# Side-chain swaps in a minibinder against ribosome-binding factor A

Target, ribosome-binding factor A from Chloroflexota (possibly one domain of it): MVSKLRSERIAERIHDELSSILLLDVSDPRVEPAYITQVRVDRELAYATIYISALEGSQRADEILEGLNHARGYLRTKLTRRIPLRSFPRLRFVWDQSMEQADRIDQLLASLDDGTEDSERSISEELDEFEQNG

Starting minibinder, 75 residues: SYAARRARAERAVAEGVEILRYVKANYDNMTPEDIKALKTRLEELAEEAQGFALPLEFLQSAAKILEIMIREKLQ

The two are predicted to dock like this:
Amino acid sequence: MVSKLRSERIAERIHDELSSILLLDVSDPRVEPAYITQVRVDRELAYATIYISALEGSQRADEILEGLNHARGYLRTKLTRRIPLRSFPRLRFVWDQSMEQADRIDQLLASLDDGTEDSERSISEELDEFEQNG
Amino acid sequence: SYAARRARAERAVAEGVEILRYVKANYDNMTPEDIKALKTRLEELAEEAQGFALPLEFLQSAAKILEIMIREKLQ
């Protein structure tokens, strides 16, 4: 088990190195629109959780995750050559829903900026949908 | 206005996508100075996307990727 600080530094290294690998070394078109928003590594170094988003939101999330999961062994092997660890964590890819939720908040604020009292009622309805889609 | 700011953010993202495509296609023949100029452009584009979470995160991530590539070229 490593320190919290060391696990965070490993996560930062994985984030940087994997971002470069995904851009330069992966040609799977399913993966092309994806980018990494966060990496979390447990202190036992068993798993590295890679949070993924895309410019168009979650429309292609399943397809993107399928492509990343298909390439998982290849990506891990490339990472082990760049980040020397005694035992390199297994990769898990997860969709980052927080970016899509932040975008909905921006749209709600835009309705207030164009703003009348109708926008206030609309906010209530959108918040309900927000929880339902979470 | 919000609509004008959103249109600028969307145009900034489109340019960011083209920058990444260019770097992917030309990386082997680019100098660190070439990549740094594009990273600076991505940082300028990120300023145009302030207030829009997805555009901003994308452009900041793209700039970070180019910084990593500059470092790799200098090895």

The site included a target helix that ran from a mostly acidic stretch (Glu12, His15, Asp16, Glu17) through Ser19 and Ser20 to the nonpolar Leu23 and Leu24. The target also offered Tyr35 and Thr37 on a strand, Val26 and Leu55 in loops, and a helical surface from Met99 to Ala110. The binder met this site with its first and third helices.

All structures and effects on binding described here were computed, and none was measured. Each variant carried swaps in the working design, the best binder up to that point, and replaced it only by ranking higher.

## Glu57→Arg + Ile68→Phe

In the binder's third helix, Glu57 lay against target Tyr35 and Ile68 against target Asp16. Swapping them for arginine and phenylalanine was predicted to stabilize the complex greatly, and the variant became the working design.

Arg57 rested on target Thr37 and Met99, while Phe68 spread across target Asp16, Glu17 and Ser20. Other gains included a salt bridge from binder Arg71 to target Asp16. The broad ring probably covered the helix better than isoleucine had, although this variant did not separate the swaps.

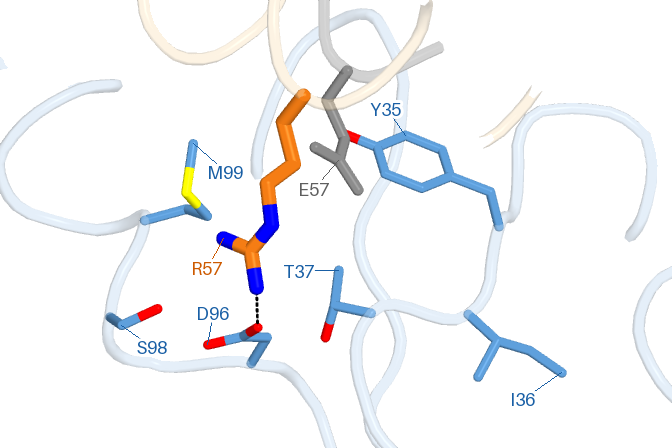
Glu57→Arg, with the old side chain gray, the new one orange, and target residues including Tyr35, Thr37 and Met99 blue. Only one of the repeated predictions is pictured each time, with dashes for its possible hydrogen bonds; only those that persist from model to model count as bonds in the text.

## Arg21→Glu + Ala53→Val + Phe58→Trp

Binder Arg21 formed a salt bridge with target Glu32, Ala53 touched target Ala102, and Phe58 lay against target Tyr35 and Leu55. The variant ranked about level with the working design.

Glu21 put like charges together, Val53 added a backbone hydrogen bond to target Asp106, and Trp58 kept the old ring's partners. These effects may have been small or may have cancelled.

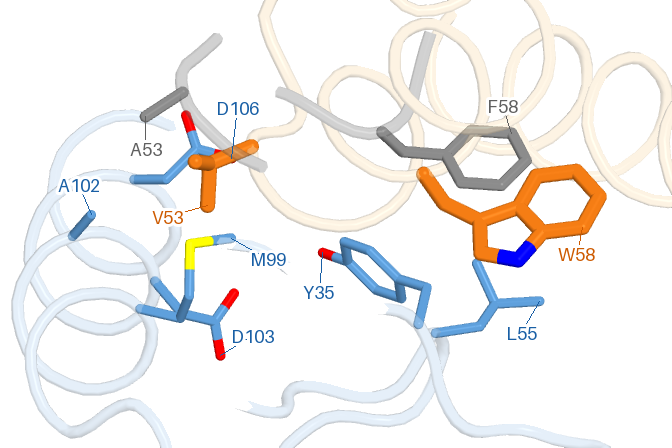
Ala53→Val + Phe58→Trp with target Tyr35, Leu55, Ala102 and Asp106.

## Tyr27→Ile + Lys64→Leu

Tyr27, in the binder's first helix, touched target Leu24, and Lys64, in the third, paired with target Asp16. Predicted stability hardly changed.

Ile27 kept the leucine contact, whereas Leu64 had no lasting partner. The lysine's salt bridge therefore seemed dispensable, as charge pairs exposed to water often are.

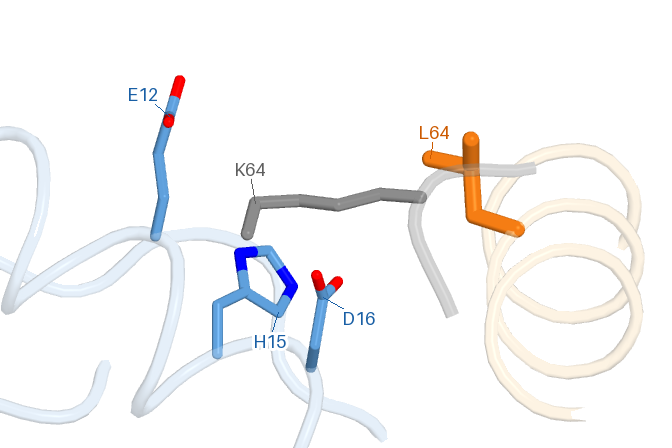
Lys64→Leu with target Glu12, His15 and Asp16.

## Lys64→Tyr + Phe68→Lys

Binder Lys64 paired with target Asp16, and Phe68 covered target Asp16, Glu17 and Ser20. Placing a ring at 64 and a charge at 68 was predicted to destabilize the complex severely.

Tyr64 hydrogen-bonded to target Asp16 and Lys68 formed a salt bridge with it, while binder Arg71 lost its own. Position 68 no longer reached target Glu17 or Ser20, suggesting that a complementary charge was a poor substitute for broad packing.

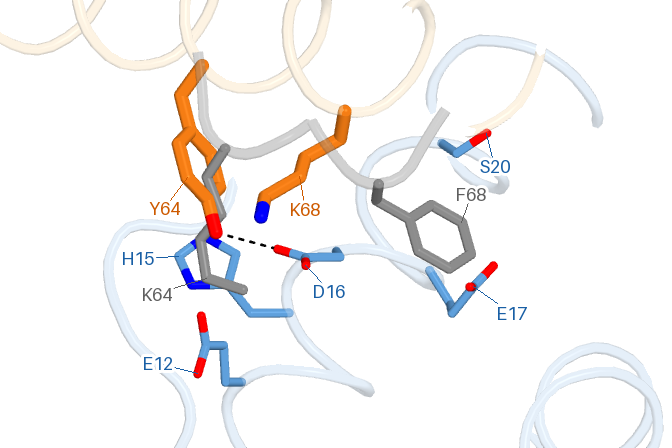
Lys64→Tyr + Phe68→Lys with target Asp16, Glu17 and Ser20.

## Arg6→Ala + Leu54→Lys + Met69→Leu

Binder Arg6 had no stable partner, Leu54 sat against target Gly57, Met99 and Asp103, and Met69 met target Ser20 and Leu24. The swaps left the ranking essentially unchanged.

Lys54 gave up target Gly57 but kept the other contacts and formed a salt bridge with target Asp103. Its long hydrocarbon stem probably stood in for leucine. Leu69 only grazed the target, and Ala6 stayed unengaged.

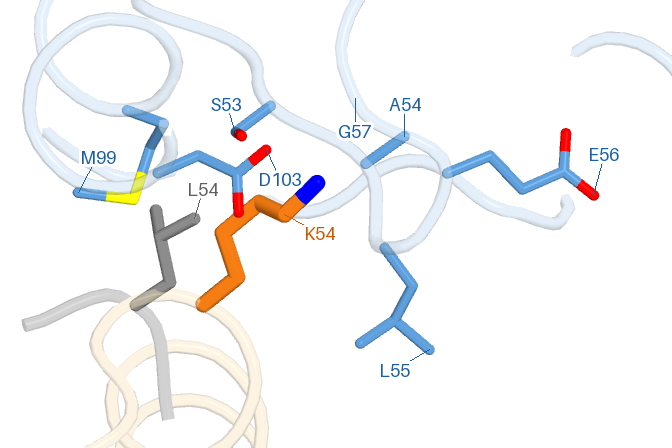
Leu54→Lys with target Gly57, Met99 and Asp103.

## Val13→Ala + Pro55→Gln + Lys64→Arg

Binder Val13 touched target Leu55, Pro55 made no lasting contact, and Lys64 paired with target Asp16. This variant ranked higher, and all three swaps entered the working design.

Ala13 still met target Leu55, and Gln55 brushed target Leu55 and Asp103. Arg64 bridged target Glu12 and Asp16 and hydrogen-bonded to target His15, while binder Leu54 gained a backbone hydrogen bond to target Tyr35. Arginine's wider reach and the removal of a helical proline may have acted together, but no swap could be credited alone.

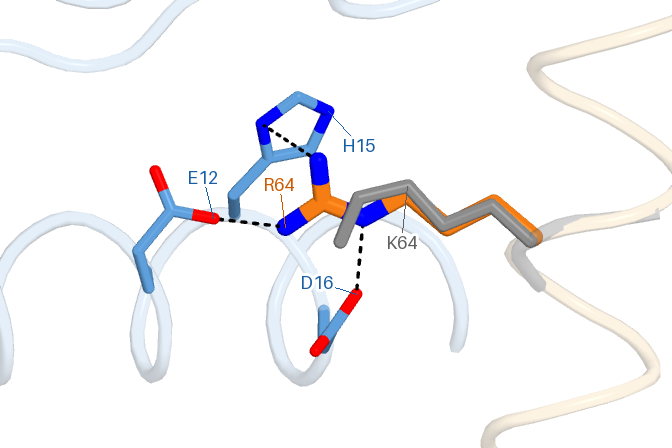
Lys64→Arg with target Glu12, His15 and Asp16.

## Arg57→His + Ile65→Leu + Met69→Leu

Binder Arg57 now lay across target Tyr35, Thr37 and Met99 and hydrogen-bonded to the threonine's backbone. Ile65 touched target Ser19, and Met69 target Ser20 and Leu24. No appreciable change in stability was predicted.

His57 kept the packing without the hydrogen bond. Leu65 extended to target Ser20 and Leu23, perhaps making up for the faint contact left at Leu69.

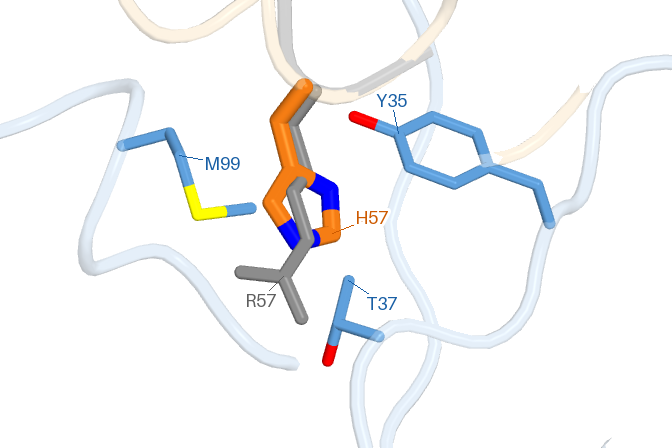
Arg57→His with target Tyr35, Thr37 and Met99.

## Val17→Leu + Lys24→Leu + Phe52→Asp

In the binder's first helix, Val17 grazed target Leu55 and Lys24 hydrogen-bonded to the backbone of target Leu23 and Val26. Phe52, in a binder loop, brushed target Asp103. The variant ranked far lower.

The new leucine at 24 touched target Leu23 and Leu24, but its side chain could donate no hydrogen bonds. Leu17 lacked a stable contact, and Asp52 brought negative charge near target Asp106. Lost hydrogen bonding and charge repulsion were both plausible causes.

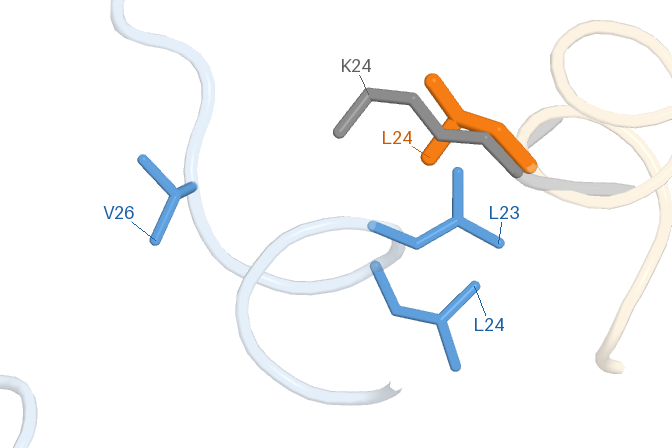
Binder Lys24→Leu with target Leu23, Leu24 and Val26.

## Gln55→Met + Met69→Ile

Binder Gln55 skimmed target Leu55 and Asp103, while Met69 rested on target Ser20 and Leu24. The pair of swaps ranked much as the working design did.

Met55 settled against target Leu55, and Ile69 retained only target Leu24. A little packing gained in one place may have balanced a little lost in another.

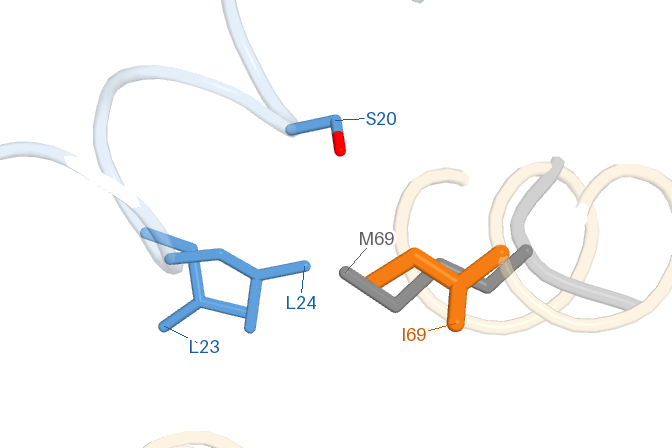
Met69→Ile with target Ser20, Leu23 and Leu24.

## Leu54→Arg + Arg64→Lys + Phe68→Leu

Binder Leu54 touched target Gly57, Met99 and Glu100 and made backbone hydrogen bonds to target Tyr35 and Asp103. Arg64 and Phe68 engaged the target's acidic stretch. Replacing all three was predicted to destabilize the complex.

Arg54 paired with target Asp103 but lost the backbone bonds, Lys64 held no partner, and Leu68 reached only target Asp16. Reduced coverage at binder position 68 again accompanied a decline and probably contributed to it.

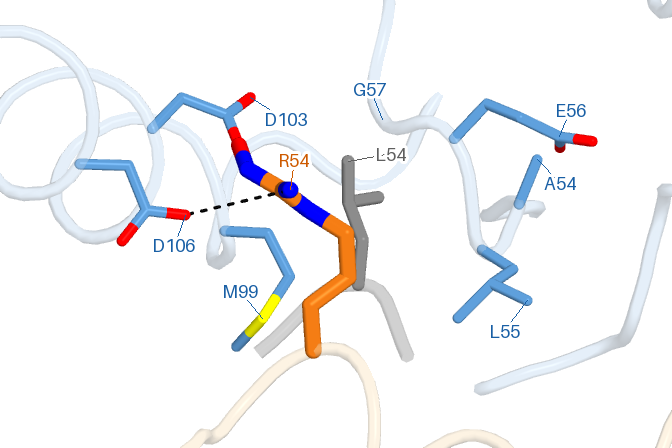
Leu54→Arg with target Leu55, Gly57, Met99 and Asp103.

## Arg57→His + Arg64→Asn

Binder Arg57 covered target Tyr35, Thr37 and Met99, and Arg64 engaged target Glu12, His15 and Asp16. With shorter residues at both positions, the ranking barely moved.

His57 retained only target Met99, and Asn64 made no lasting contact. The contacts did not explain this tolerance, which argued against either arginine being essential.

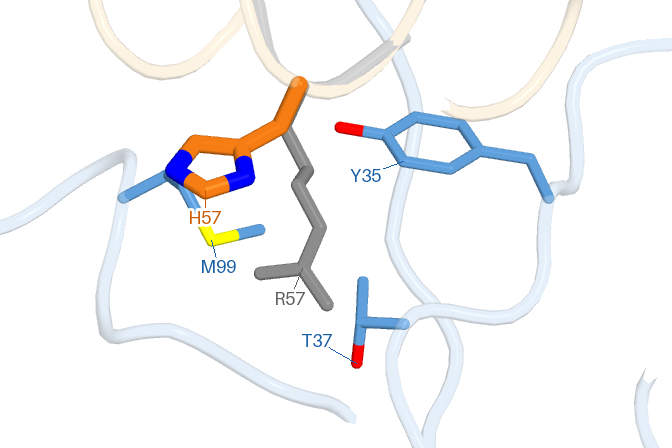
Arg57→His beside target Tyr35, Thr37 and Met99.

## Tyr27→Ile + Arg57→Gln + Phe58→Trp

Binder Tyr27 met target Leu24, Arg57 lay over the target strand and Met99, and Phe58 touched target Tyr35 and Leu55. The complex was predicted to be about as stable as before.

Ile27 made only glancing contact. Gln57 kept the packing and hydrogen-bonded to target Tyr35, and Trp58 preserved phenylalanine's contacts, so similar coverage probably sufficed.

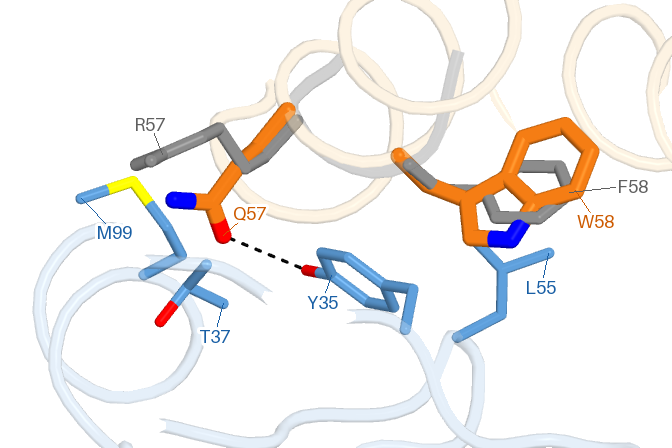
Arg57→Gln + Phe58→Trp with target Tyr35, Thr37, Leu55 and Met99.

## Arg6→Lys + Phe58→Arg

Binder Arg6 just reached target Gln107, and Phe58 leaned on target Tyr35 and Leu55. The variant ranked on a par with the working design.

Lys6 had no stable partner, while Arg58 met the same residues as the ring had. Position 58 apparently did not need to be aromatic, perhaps because arginine also offers a flat surface.

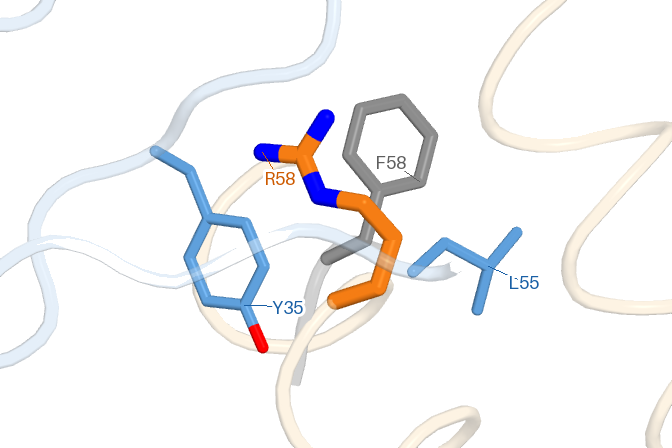
Phe58→Arg with target Tyr35 and Leu55.

## Glu48→Met + Ile65→Leu + Met69→Leu

Glu48, in the binder's second helix, had no regular target contact. Ile65 touched target Ser19, and Met69 target Ser20 and Leu24. Predicted stability stayed about the same.

Met48 remained unengaged. Leu65 again added target Ser20 and Leu23 as the contacts at Leu69 faded, which probably just redistributed the packing.

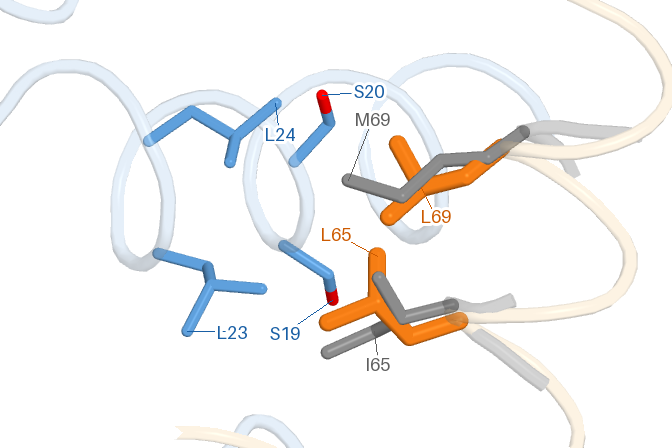
Ile65→Leu + Met69→Leu with target Ser19, Ser20, Leu23 and Leu24.

## Arg57→Asn + Glu72→Lys

Binder Arg57 spanned target Tyr35, Thr37 and Met99, while Glu72 sat near the like-charged target Glu17. The swaps made little difference to the ranking.

Asn57 hydrogen-bonded to target Tyr35 and touched target Met99. Lys72 paired with target Glu17 but lay near target Arg82, so the charge reversal may have traded one repulsion for another.

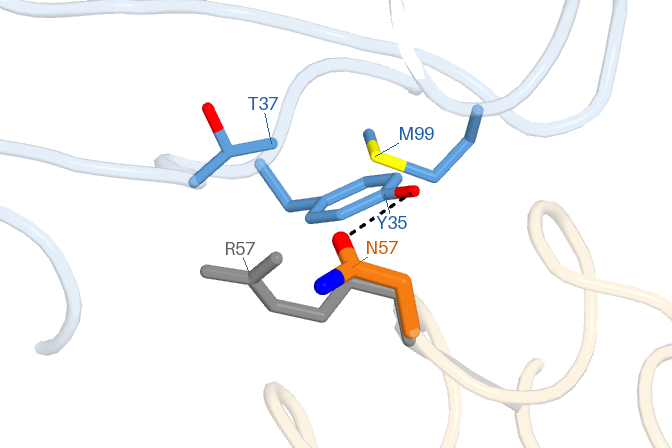
Arg57→Asn with target Tyr35, Thr37 and Met99.

## Arg6→Lys + Tyr27→Met

In the binder's first helix, Arg6 brushed target Gln107 and Tyr27 rested on target Leu24. This variant was predicted to be roughly neutral.

Lys6 found no lasting partner, and Met27 kept the leucine contact. A nonpolar surface seemed to be enough there, without tyrosine's ring or hydroxyl.

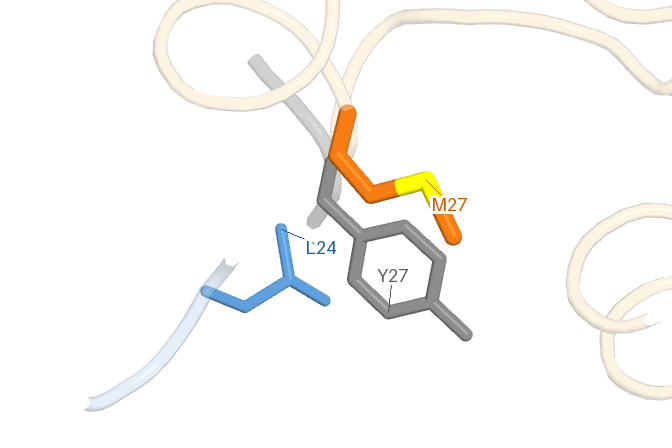
Tyr27→Met with target Leu24.

## Leu54→Lys + Arg57→Gly

Binder Leu54 lay against target Gly57, Met99 and Glu100, and binder Arg57 against target Tyr35, Thr37 and Met99. The variant ranked about level.

Lys54 preserved the backbone hydrogen bonds and most of the packing, but the new glycine scarcely reached target Tyr35. Tolerance of so complete a truncation suggested that the side chain at binder position 57 contributed little.

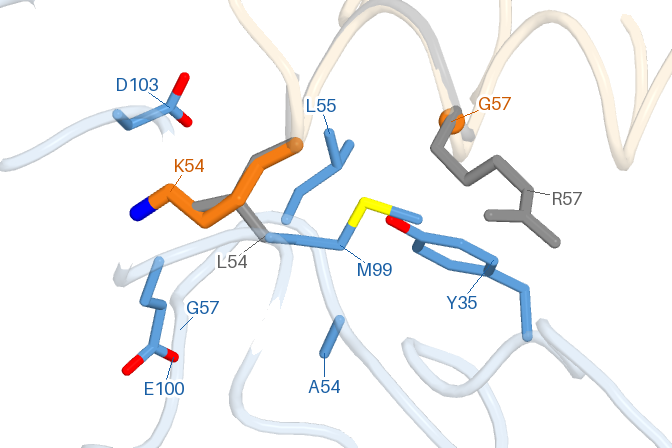
Leu54→Lys + Arg57→Gly with target Tyr35, Met99, Glu100 and Asp103.

## Val23→Met + Gln55→Ser

Binder Val23 lightly touched target Leu23 and Leu24, as Gln55 did target Leu55 and Asp103. Lengthening one and shortening the other had no clear effect on predicted stability.

Met23 still only skimmed its neighbours, and Ser55 grazed target Leu55. Both side chains probably lay at the margin of the interface.

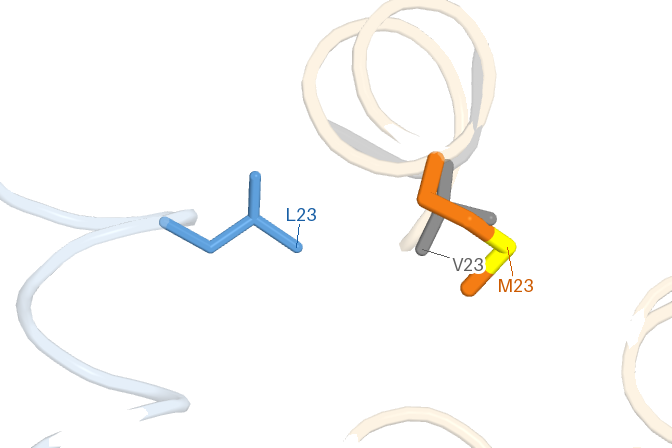
Binder Val23→Met with target Leu23.

## Arg57→Glu + Ile65→Leu

Binder Arg57, in contact with target Tyr35, Thr37 and Met99, reverted to the starting glutamate, and Ile65, against target Ser19, became leucine. The ranking remained about the same.

Glu57 lost target Thr37, while Leu65 added target Ser20 and Leu23. Since Leu65 had appeared only in neutral variants, the result pointed to Phe68 as the likelier source of the first variant's large gain.

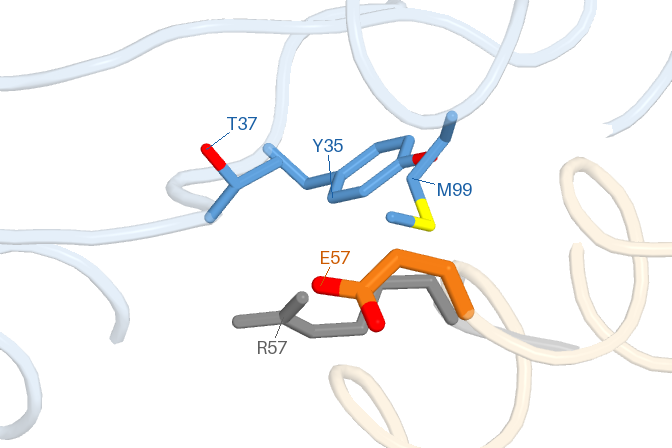
Arg57→Glu with target Tyr35, Thr37 and Met99.

## The final design and what the target wants

The best design overall: SYAARRARAERAAAEGVEILRYVKANYDNMTPEDIKALKTRLEELAEEAQGFALQLRFLQSAARILEFMIREKLQ

It carried Val13→Ala + Pro55→Gln + Glu57→Arg + Lys64→Arg + Ile68→Phe, ranked far higher than the start, and had a confidently predicted interface.

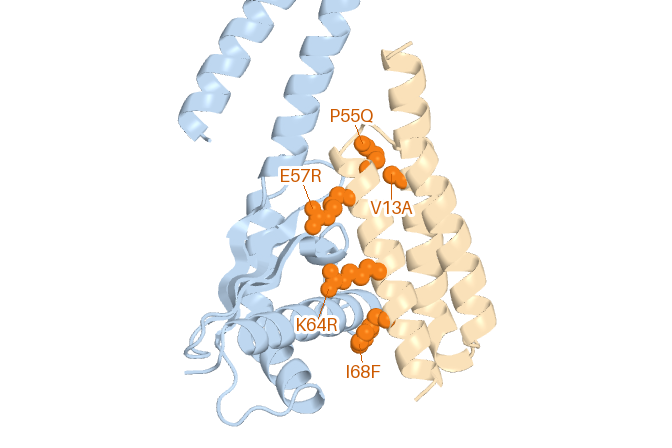
The final complex, with the target pale blue, the binder pale orange, and side chains that differ from the start as orange spheres.

The predictions most clearly favored a broad ring at binder position 68, where phenylalanine covered target Asp16, Glu17 and Ser20. They also favored keeping binder Lys24, a hydrogen-bond donor to the target backbone, along with Val17 and Phe52. Ala13, Gln55 and Arg64 were favored as a set. All these preferences were inferred from swaps made in groups.

Other binder contacts allowed more choice. Position 27 accepted tyrosine, isoleucine or methionine, 54 leucine or lysine, 58 a large aromatic residue or arginine, and 65 and 69 similar nonpolar side chains. Position 57 tolerated everything tried, despite its extensive contacts.

The predictions disfavored combinations that put lysine or leucine at binder position 68, or that removed the donor at 24 while adding an acid at 52. Extra salt bridges were no reliable route to a higher rank, even against this largely acidic site.